Biochemist: A phenylalanine is the residue that stands out on this target surface. It sits in a loop that leaves a strand and runs towards a helix, so a binder here can meet an aromatic ring, a strand edge and a helix face together. The target is a PBP domain-containing protein from Acidobacteriota, and the binder is a small helical protein. Nothing we discuss has been made or tested: the structures and the binding effects are all computed predictions. Here are the two chains.

Target sequence: MLNVQTRLAIAIAAVWIAGNATVPAALSQTSDIAVVVNEKNPVKNLSSQEVRNIFAGDRRSWPGGLPIKLFVRAPDAHERAVLLKLLGMSESDYKNYWTAKIFRGEVQSEPIALFSNGMQKEAIKAYPGAVALVNMQDVKPGMKMVKVEGHLPGEEGYPFN

Starting binder sequence: QTLEELKLRFIDFIIDYLAENSDDDDDGGYNEEEIKESMRKYIEEKVEDKDIAEIYLKFLEELFQ

Predicted starting complex, target first:
């Protein structure tokens, strides 16, 4: 004979299992920000630190030597806010960071800022080495999502939102 | 020649514009409509072939969707 707390725990678990049978679209509507690359880029997974190093301009090539081409969203986009958060920078810090890299001769210019998701899609399709941050709801054919820490956007444990 | 080739050329054209104008004056209060209008004027000034310019203007509208 099960006591009241045990019977309640079983009922809660049953509701959880039934809820999982029809995963609602709401679980896929998080504000998660995908890391996307050109569809011909073979990369499948990156650590959070690797993503950070890429968007900081500290990693300049994909495995095999393909140059990385960074595209970022312009200020005020949610993807921009996530970029700044993963770098640990304000907009002012970001500008000073890239200005310093340019003066040191490490790069020729800061990452190209794009003003729409349509521009990001076309840039990703046009450049084999392209990488960008894109709201998961805006990922289109021609963009390849990369796992981060073994997870896709929308999965539990995905770090960028 | 093809529409896809024209779209790729348009993307390179716009990326060159953005790279040339990413020199800073960050507090300009960038907004989508101001940038779109600036790009429209750039297309109209730099693209000599009126038919190509019209196609580029259509691509510009699609990019901001």
């Amino acid at each position: 004979m099960l006591n009241v707390q045990t019977r309640l725990a079983i009922a809660i678990a049953a509701v959880w299992i039934a809820g999982n049978a029809t995963v609602p679209a709401a679980l896929s509507q998080t504000s998660d920000i995908a890391v996307v690359v050109n569809e011909k880029n073979p990369v499948k997974n990156l650590s959070s630190q690797e993503v950070r190093n890429i968007f900081a301009g500290d990693r300049r090539s994909w495995p095999g030597g393909l140059p990385i081409k960074l595209f970022v969203r312009a200020p005020d986009a949610h993807e921009r806010a996530v970029l700044l958060k993963l770098l640990g920078m304000s907009e002012s810090d970001y500008k000073n960071y890239w200005t310093a890299k340019i003066f040191r001769g490490e790069v020729q210019s800061e990452p190209i800022a794009l003003f729409s998701n349509g521009m990001q899609k076309e840039a990703i399709k046009a450049y084999p080495g392209a990488v960008a941050l894109v709201n998961m709801q805006d990922v289109k054919p021609g963009m390849k999502m990369v796992k981060v820490e073994g997870h896709l956007p929308g999965e539990e444990g995905y770090p960028f939102n | 020649q093809t529409l896809e080739e024209l779209k790729l050329r348009f993307i390179d054209f716009i990326i060159d514009y953005l790279a040339e104008n990413s020199d800073d004056d960050d507090d300009g209060g960038y907004n989508e409509e101001e940038i779109k209008e600036s790009m429209r004027k750039y297309i109209e000034e730099k693209v000599e072939d009126k038919d190509i310019a019209e196609i580029y203007l259509k691509f510009l509208e699609e990019l901001f969707q």

The phenylalanine is the target's Phe115. On the binder, five aspartates run from Asp23 to Asp27, where the loop after helix 1 leads into helix 2. The first variant carries one mutation there, D26R. How does it fare?

Structural biologist: D26R is strongly favored by the calculation, and it becomes the incumbent. The starting design has no binding pose that the prediction trusts, so there are no reliable old contacts to compare. In the new model Arg26 itself holds no lasting contact with the target, so a direct contact doesn't explain the gain. One possible reason is that a positive charge among the aspartates eases their mutual repulsion.

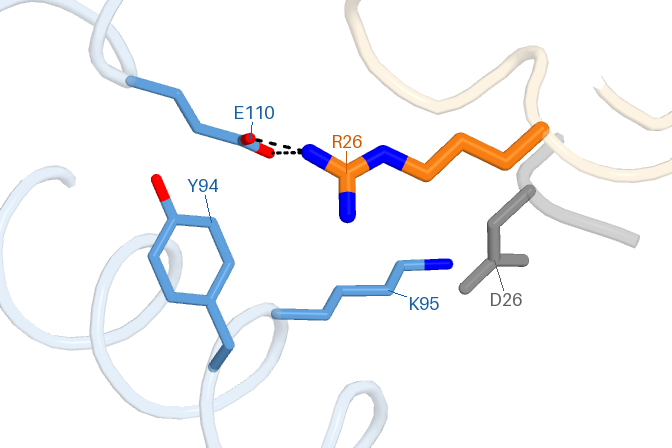
D26R in close-up, with the old side chain in gray, the new one in orange and the target's Tyr94, Lys95 and Glu110 in blue. In every panel, a dashed line is a polar contact in that particular model; only those that persist from model to model count as bonds in the text.

Biochemist: The next variant has four mutations. Three are in helix 1, I11T, D12H and A19Q, and E61D is in helix 4. What happens?

Structural biologist: The set of four is favored by the calculation, and all of them are carried into the new incumbent. Thr11 rests against the target's Glu122 and Ala126, just as Ile11 did. Asp12 hydrogen-bonds to Tyr127; His12 keeps that bond and also lies against Ala126 and Tyr127. Gln19 stays on Ile112, where Ala19 was, and residue 61 is away from the target before and after. There are losses too: Lys7 gives up a salt bridge with Glu122, and Leu18 gives up Phe115. The aromatic ring of histidine plausibly suits Tyr127 better than a small acid does, but the four mutations can't be ranked individually.

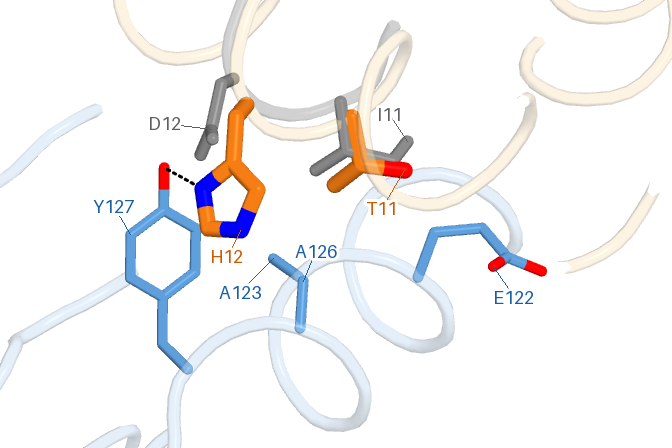
I11T and D12H in close-up, with the target's Glu122, Ala123, Ala126 and Tyr127.

Biochemist: Now two hydrophobic positions, M39W in helix 3 and L63M in helix 4.

Structural biologist: That pair is disfavored by the calculation, so Met39 and Leu63 stay. In the incumbent, Met39 sits on the target's Met119. Trp39 does too, and reaches Phe115 as well. Met63 reproduces what Leu63 does: its backbone hydrogen-bonds to Ser116 while its side chain covers Met119 and Glu122. On contacts alone the variant should be no worse, so they don't explain the result. The bulk of tryptophan may carry a cost that a contact list doesn't show.

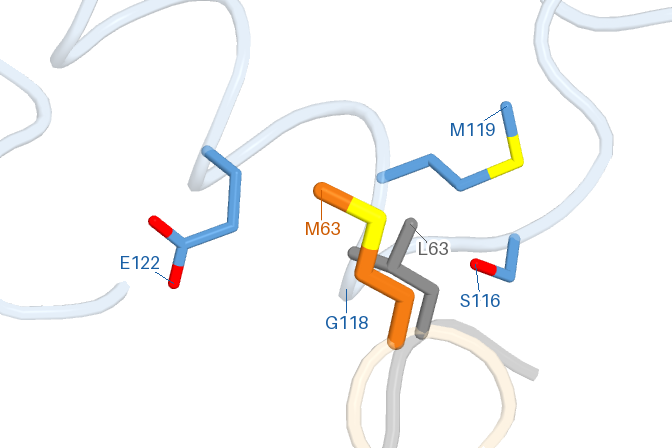
L63M in close-up, with the target's Ser116, Gly118, Met119 and Glu122.

Biochemist: What if residue 63 is cut right back, with L63A, alongside D27H at the end of the aspartate run?

Structural biologist: The calculation is indifferent to this variant, and the incumbent is kept. Asp27 makes a salt bridge with the target's Lys95, and His27 finds no lasting partner. Ala63 keeps the backbone hydrogen bond to Ser116 and the contact with Met119, but is too short to cover Glu122. Contacts are lost at both positions with no clear predicted penalty, which suggests that the salt bridge contributes little, or that one change offsets the other.

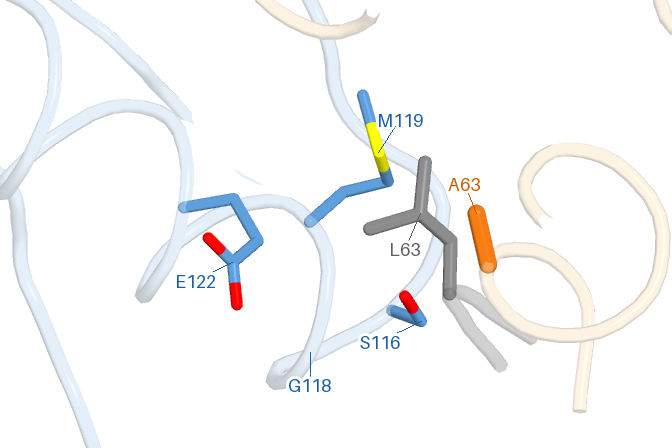
L63A in close-up, with the target's Ser116, Gly118, Met119 and Glu122.

Biochemist: The same two positions again, this time with aromatic side chains: D27W and L63F.

Structural biologist: Again there is no clear preference either way, and neither mutation is adopted. Trp27 loses the salt bridge to Lys95 and gains no steady contact in return. Phe63 keeps all that Leu63 had, and its backbone adds a hydrogen bond with the backbone of Met119. Elsewhere, the binder's Tyr30 comes away from Phe115. Gains and losses may simply balance here.

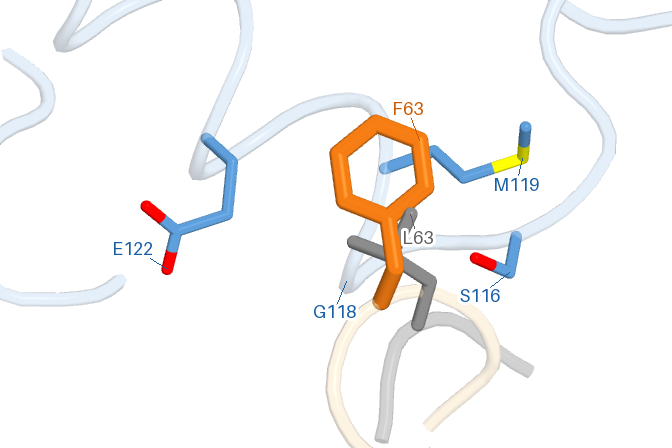
L63F, from the variant that also carries D27W, with the target's Ser116, Gly118, Met119 and Glu122.

Biochemist: Next, a single mutation in the acidic loop, D24Q, which removes a negative charge.

Structural biologist: D24Q is neither favored nor disfavored by the calculation, and Asp24 remains. Neither Asp24 nor Gln24 has a steady contact with the target. A neutral result is what one would expect from a side chain that faces no partner.

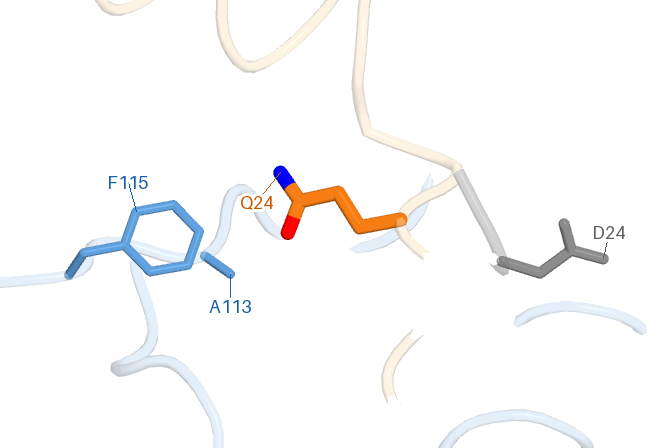
D24Q in close-up, the old binder laid onto the new pose, with the target's Ala113 and Phe115.

Biochemist: Let's return to helices 3 and 4 with M39I and L63F.

Structural biologist: This variant scarcely moves the prediction, so the incumbent is unchanged. Ile39 no longer reaches the target's Met119, perhaps because it is shorter than methionine. Phe63 holds the same contacts as Leu63, with Ser116, Met119 and Glu122. The binder's Glu32 now settles against Phe115, which may make up for part of what residue 39 gives up.

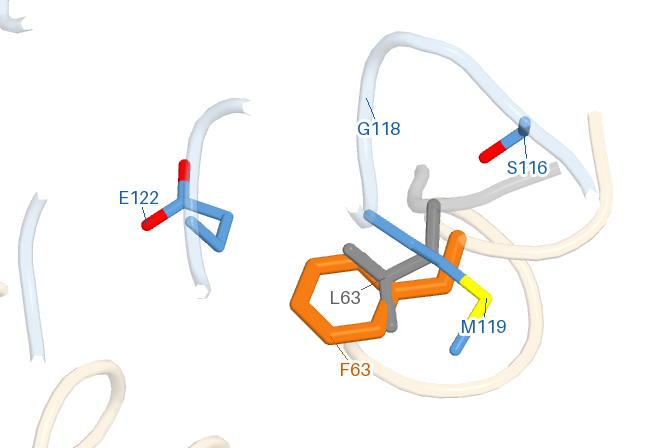
L63F, from the variant that also carries M39I, with the target's Ser116, Gly118, Met119 and Glu122.

Biochemist: Residue 63 also gets a mutation by itself, L63R, which puts a long, charged side chain there.

Structural biologist: L63R is disfavored by the calculation, and Leu63 is retained. Since nothing else changes, the effect belongs to this mutation. Arg63 still touches Met119 and Glu122, and its backbone still bonds to Ser116. However, no salt bridge with Glu122 appears, and Lys7 loses its own contact with that glutamate. A likely reason is that a charged group is a poorer match than leucine for the nonpolar side chain of Met119.

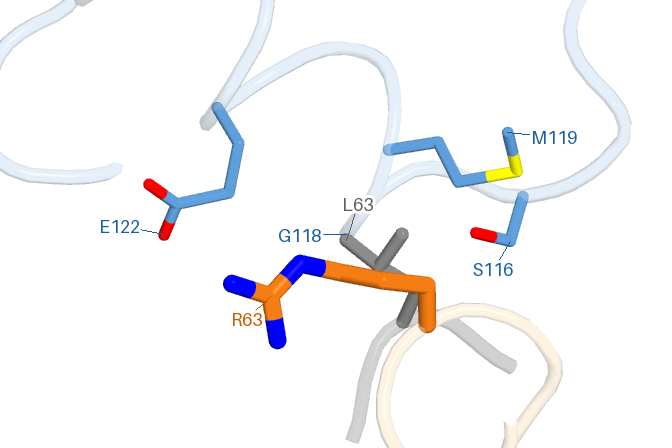
L63R in close-up, with the target's Ser116, Gly118, Met119 and Glu122.

Biochemist: Next comes a slight trim in helix 1, I15V, together with D27L in helix 2.

Structural biologist: The two together are favored by the calculation, and Val15 and Leu27 both enter the incumbent. Val15 keeps the contacts of Ile15 with the target's Phe71 and Tyr127. Leu27 gives up the salt bridge to Lys95 and only grazes Phe115. Histidine and tryptophan at 27 also lost that salt bridge without a clear penalty, so it seems dispensable. The contacts don't show where the gain comes from, and the two mutations aren't separated.

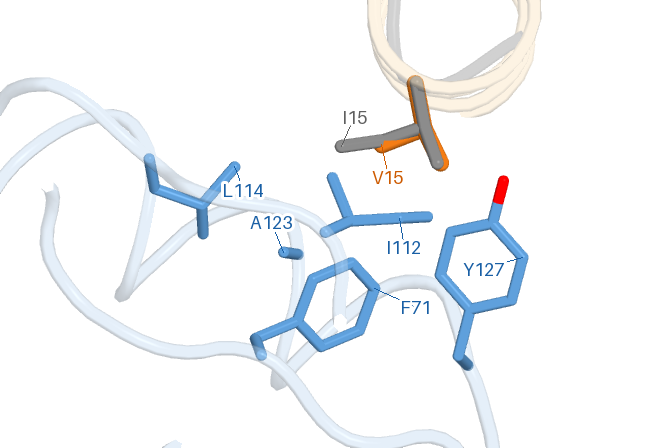
I15V in close-up, with the target's Phe71, Ile112, Leu114, Ala123 and Tyr127.

Biochemist: Two positions close to Phe115 change now: L18Y in helix 1 and I35L in helix 3.

Structural biologist: This pair is strongly disfavored by the calculation, and both original residues stay. Leu18 lies on the target's Ile112 and Phe115; Tyr18 covers both and adds Leu114. Leu35 stays on Phe115, as Ile35 did. The losses are elsewhere: Lys7 and Leu63 both leave Glu122, and Met39 leaves Met119. The larger, more polar tyrosine may disturb how the helices settle on the target, though the leucine at 35 could share the blame.

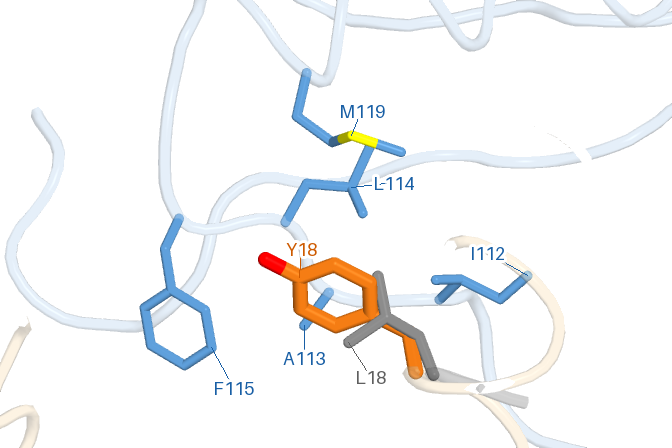
L18Y in close-up, with the target's Ile112, Ala113, Leu114, Phe115 and Met119.

Biochemist: Position 35 changes again, with I35M, and K7Q takes the charge off residue 7 in helix 1.

Structural biologist: The calculation disfavors this variant, so Lys7 and Ile35 are kept. Gln7 still lies against Glu122, and Met35 still meets Phe115, but Leu63 loses its hold on Glu122. Lysine's positive charge complements the glutamate and neutral glutamine's does not, which may be part of the reason. The effect of I35M can't be told apart from it.

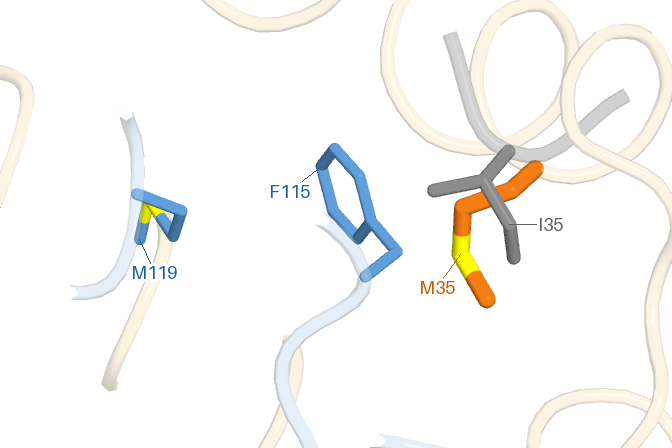
I35M in close-up, with the target's Phe115 and Met119.

Biochemist: What about L8Y in helix 1 with E32H in helix 3?

Structural biologist: Those two are disfavored by the calculation, and the incumbent keeps Leu8 and Glu32. Tyr8 touches Ala126, as Leu8 does. Glu32 has only a marginal contact with Phe115, whereas His32 lies firmly against it and its side chain hydrogen-bonds to the Phe115 backbone. Leu63, meanwhile, loses Glu122. An added hydrogen bond evidently doesn't guarantee a better prediction. Tyrosine may be bulkier than small Ala126 calls for, but that is only a guess.

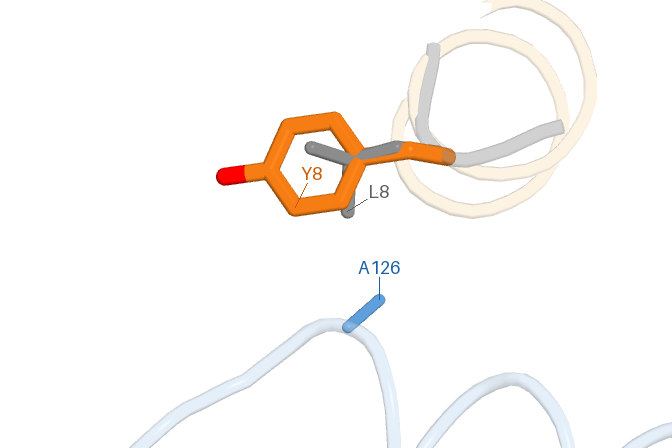
L8Y in close-up, with the target's Ala126.

Biochemist: Two conservative swaps in helix 1 come next, L3I and K7R.

Structural biologist: They are favored by the calculation as a pair, and both join the incumbent. Ile3, like Leu3, has no steady contact with the target. Arg7 takes over the place of Lys7 against Glu122 and keeps the positive charge. Gln19 also gains a hydrogen bond to the target's Lys69. Keeping a positive charge beside Glu122 fits this result, but the share due to L3I is unknown.

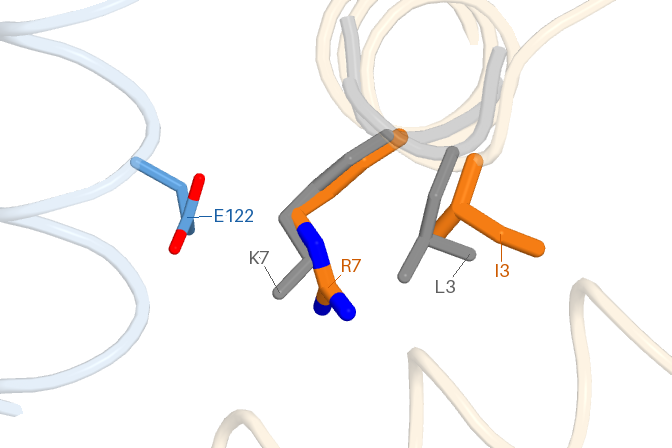
K7R and L3I in close-up, with the target's Glu122.

Biochemist: Now a broader variant: R7E and Q19H in helix 1, S22Y in the loop after it, and M39Q in helix 3.

Structural biologist: The four together are strongly disfavored by the calculation, and none is carried forward. The prediction no longer settles on a trustworthy pose, so there are no new contacts to read. In the incumbent, Arg7 lies on Glu122, Gln19 bonds to Lys69 and rests on Ile112, Ser22 just brushes Ser109 and Glu110, and Met39 covers Met119. Glu7 would set two negative charges near each other, which is a plausible contributor, but the variant doesn't isolate it.

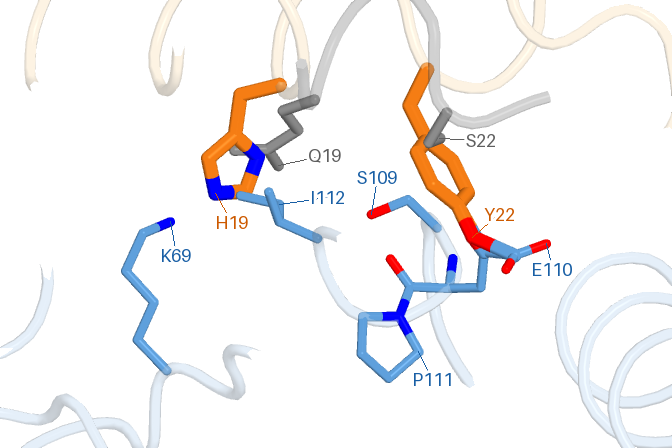
Q19H and S22Y in close-up, with the target's Lys69, Ser109, Glu110, Pro111 and Ile112.

Biochemist: Then two beta-branched residues: T11V in helix 1 and L63I in helix 4.

Structural biologist: The calculation disfavors the pair, and Thr11 and Leu63 stay. Val11 keeps the contacts with Glu122 and Ala126. Ile63 keeps its backbone bond to Ser116 and its place on Met119, but trades Glu122 for Gly118. His12 also leaves Ala126, and Phe64 leaves Ser116. Isoleucine has a different shape from leucine, which may explain the shift at 63, but T11V could matter too.

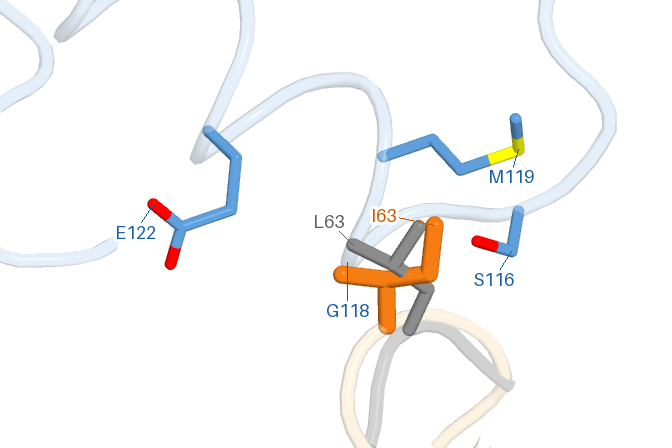
L63I in close-up, with the target's Ser116, Gly118, Met119 and Glu122.

Biochemist: L63A comes back, this time with L8K in helix 1.

Structural biologist: This variant is disfavored by the calculation, so both leucines remain. Lys8 still touches Ala126, while Ala63 keeps only its backbone bond to Ser116. There are gains: Glu4 forms a salt bridge with the target's Lys125, the His12 side chain bonds to the backbone of Ala126, and Tyr30 meets Ala74. Against them, Arg7 leaves Glu122, His12 no longer lies against Ala126, and Phe64 leaves Ser116. A small alanine at 63 covers less of the target, and a charged lysine has little to gain from Ala126; either could contribute.

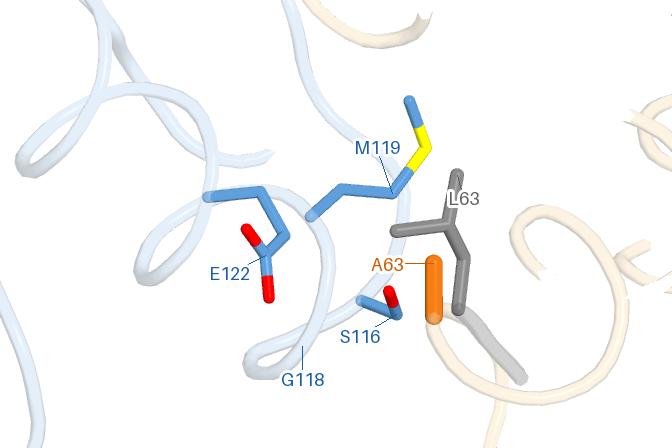
L63A, from the variant that also carries L8K, with the target's Ser116, Gly118, Met119 and Glu122.

Biochemist: Two mutations in helix 3 now, E32A and K41Q.

Structural biologist: The calculation sees no real difference, and the incumbent stands. Ala32 has the same marginal contact with Phe115 as Glu32, and residue 41 is off the target in both models. With so little contact at stake, a flat result is unsurprising.

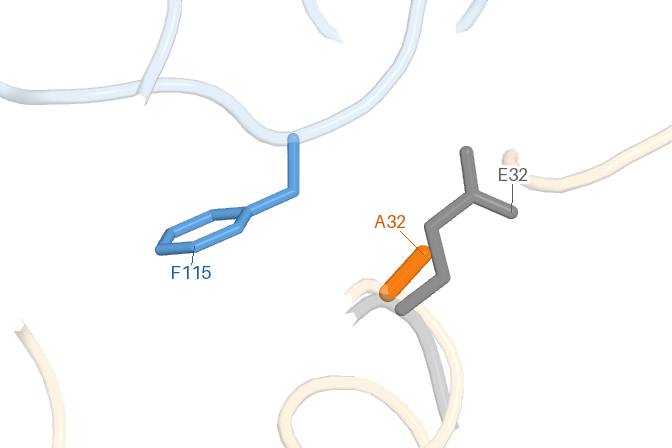
E32A in close-up, with the target's Phe115.

Biochemist: And two positions that don't face the target: I14A in helix 1 and Y42E in helix 3?

Structural biologist: That variant is strongly disfavored by the calculation, and both mutations are dropped. Neither residue has a steady target contact before or after, yet Arg7 loses Glu122, Leu18 loses Ile112 and Met39 loses Met119. Large hydrophobic or aromatic residues that face away from a target often support the binder's own fold, so the damage may be indirect. Which mutation does more is unresolved.

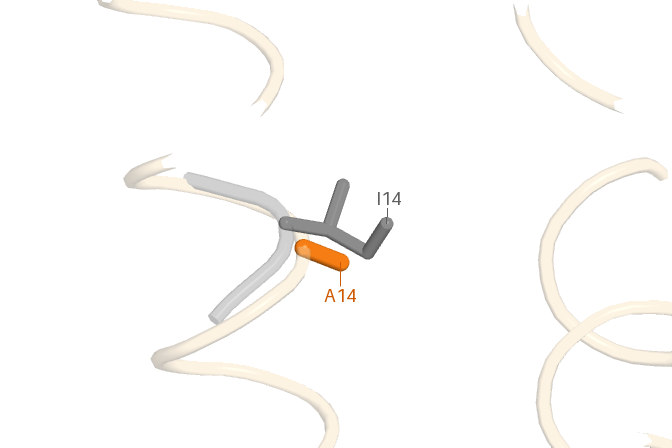
I14A in close-up, where no target residue is close enough to be drawn.

Biochemist: So which design stands at the end?

Structural biologist: It is the incumbent that took in L3I and K7R, on top of D26R, I11T, D12H, A19Q, E61D, I15V and D27L. It is strongly favored over the start, and its modelled interface is a confident one.

Final binder sequence: QTIEELRLRFTHFIVDYLQENSDDDRLGGYNEEEIKESMRKYIEEKVEDKDIAEIYLKFLDELFQ

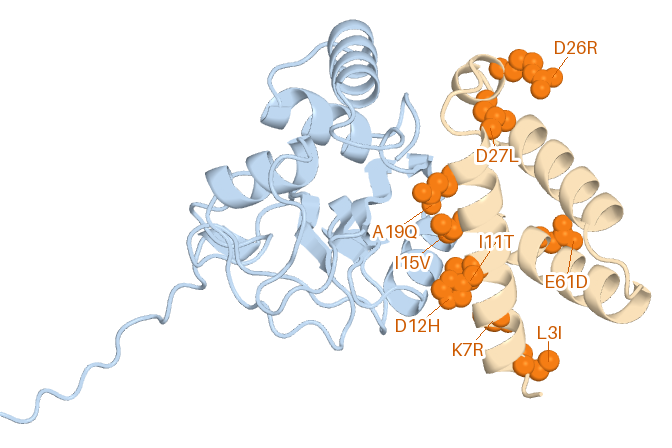
The whole final complex, with the target in pale blue, the binder in pale orange and the side chains that differ from the start as orange spheres.

Biochemist: What does this target want from a binder, then?

Structural biologist: The predictions favor helix 1 lying along the target's Glu122, Ala126 and Tyr127, with helices 3 and 4 closing over Phe115 and Met119. Position 7 seems to want a positive charge facing Glu122: lysine and arginine both serve, while glutamine and glutamate appear only in disfavored sets. His12 suits Tyr127, Val15 meets Phe71 and Tyr127, and a polar Gln19 can reach Lys69 while resting on Ile112.

The hydrophobic positions are best left alone. Leu8, Leu18, Ile35 and Met39 have no replacement that improves the prediction, though each was changed only in company. At 63, arginine alone is disfavored, and no other residue tried there beats leucine. The backbone bond to Ser116 survives every change at 63, so the side chain must matter for other reasons, probably its cover over Met119 and Glu122.

The salt bridge from Asp27 to Lys95 looks expendable, and positions 24 and 32 look tolerant, though histidine at 32 came in a disfavored pair. The predictions advise against charge on the nonpolar patch at 63, negative charge near Glu122, and careless changes at Ile14 and Tyr42 just because they don't touch the target. They also warn against counting contacts: several variants gain some and are still disfavored.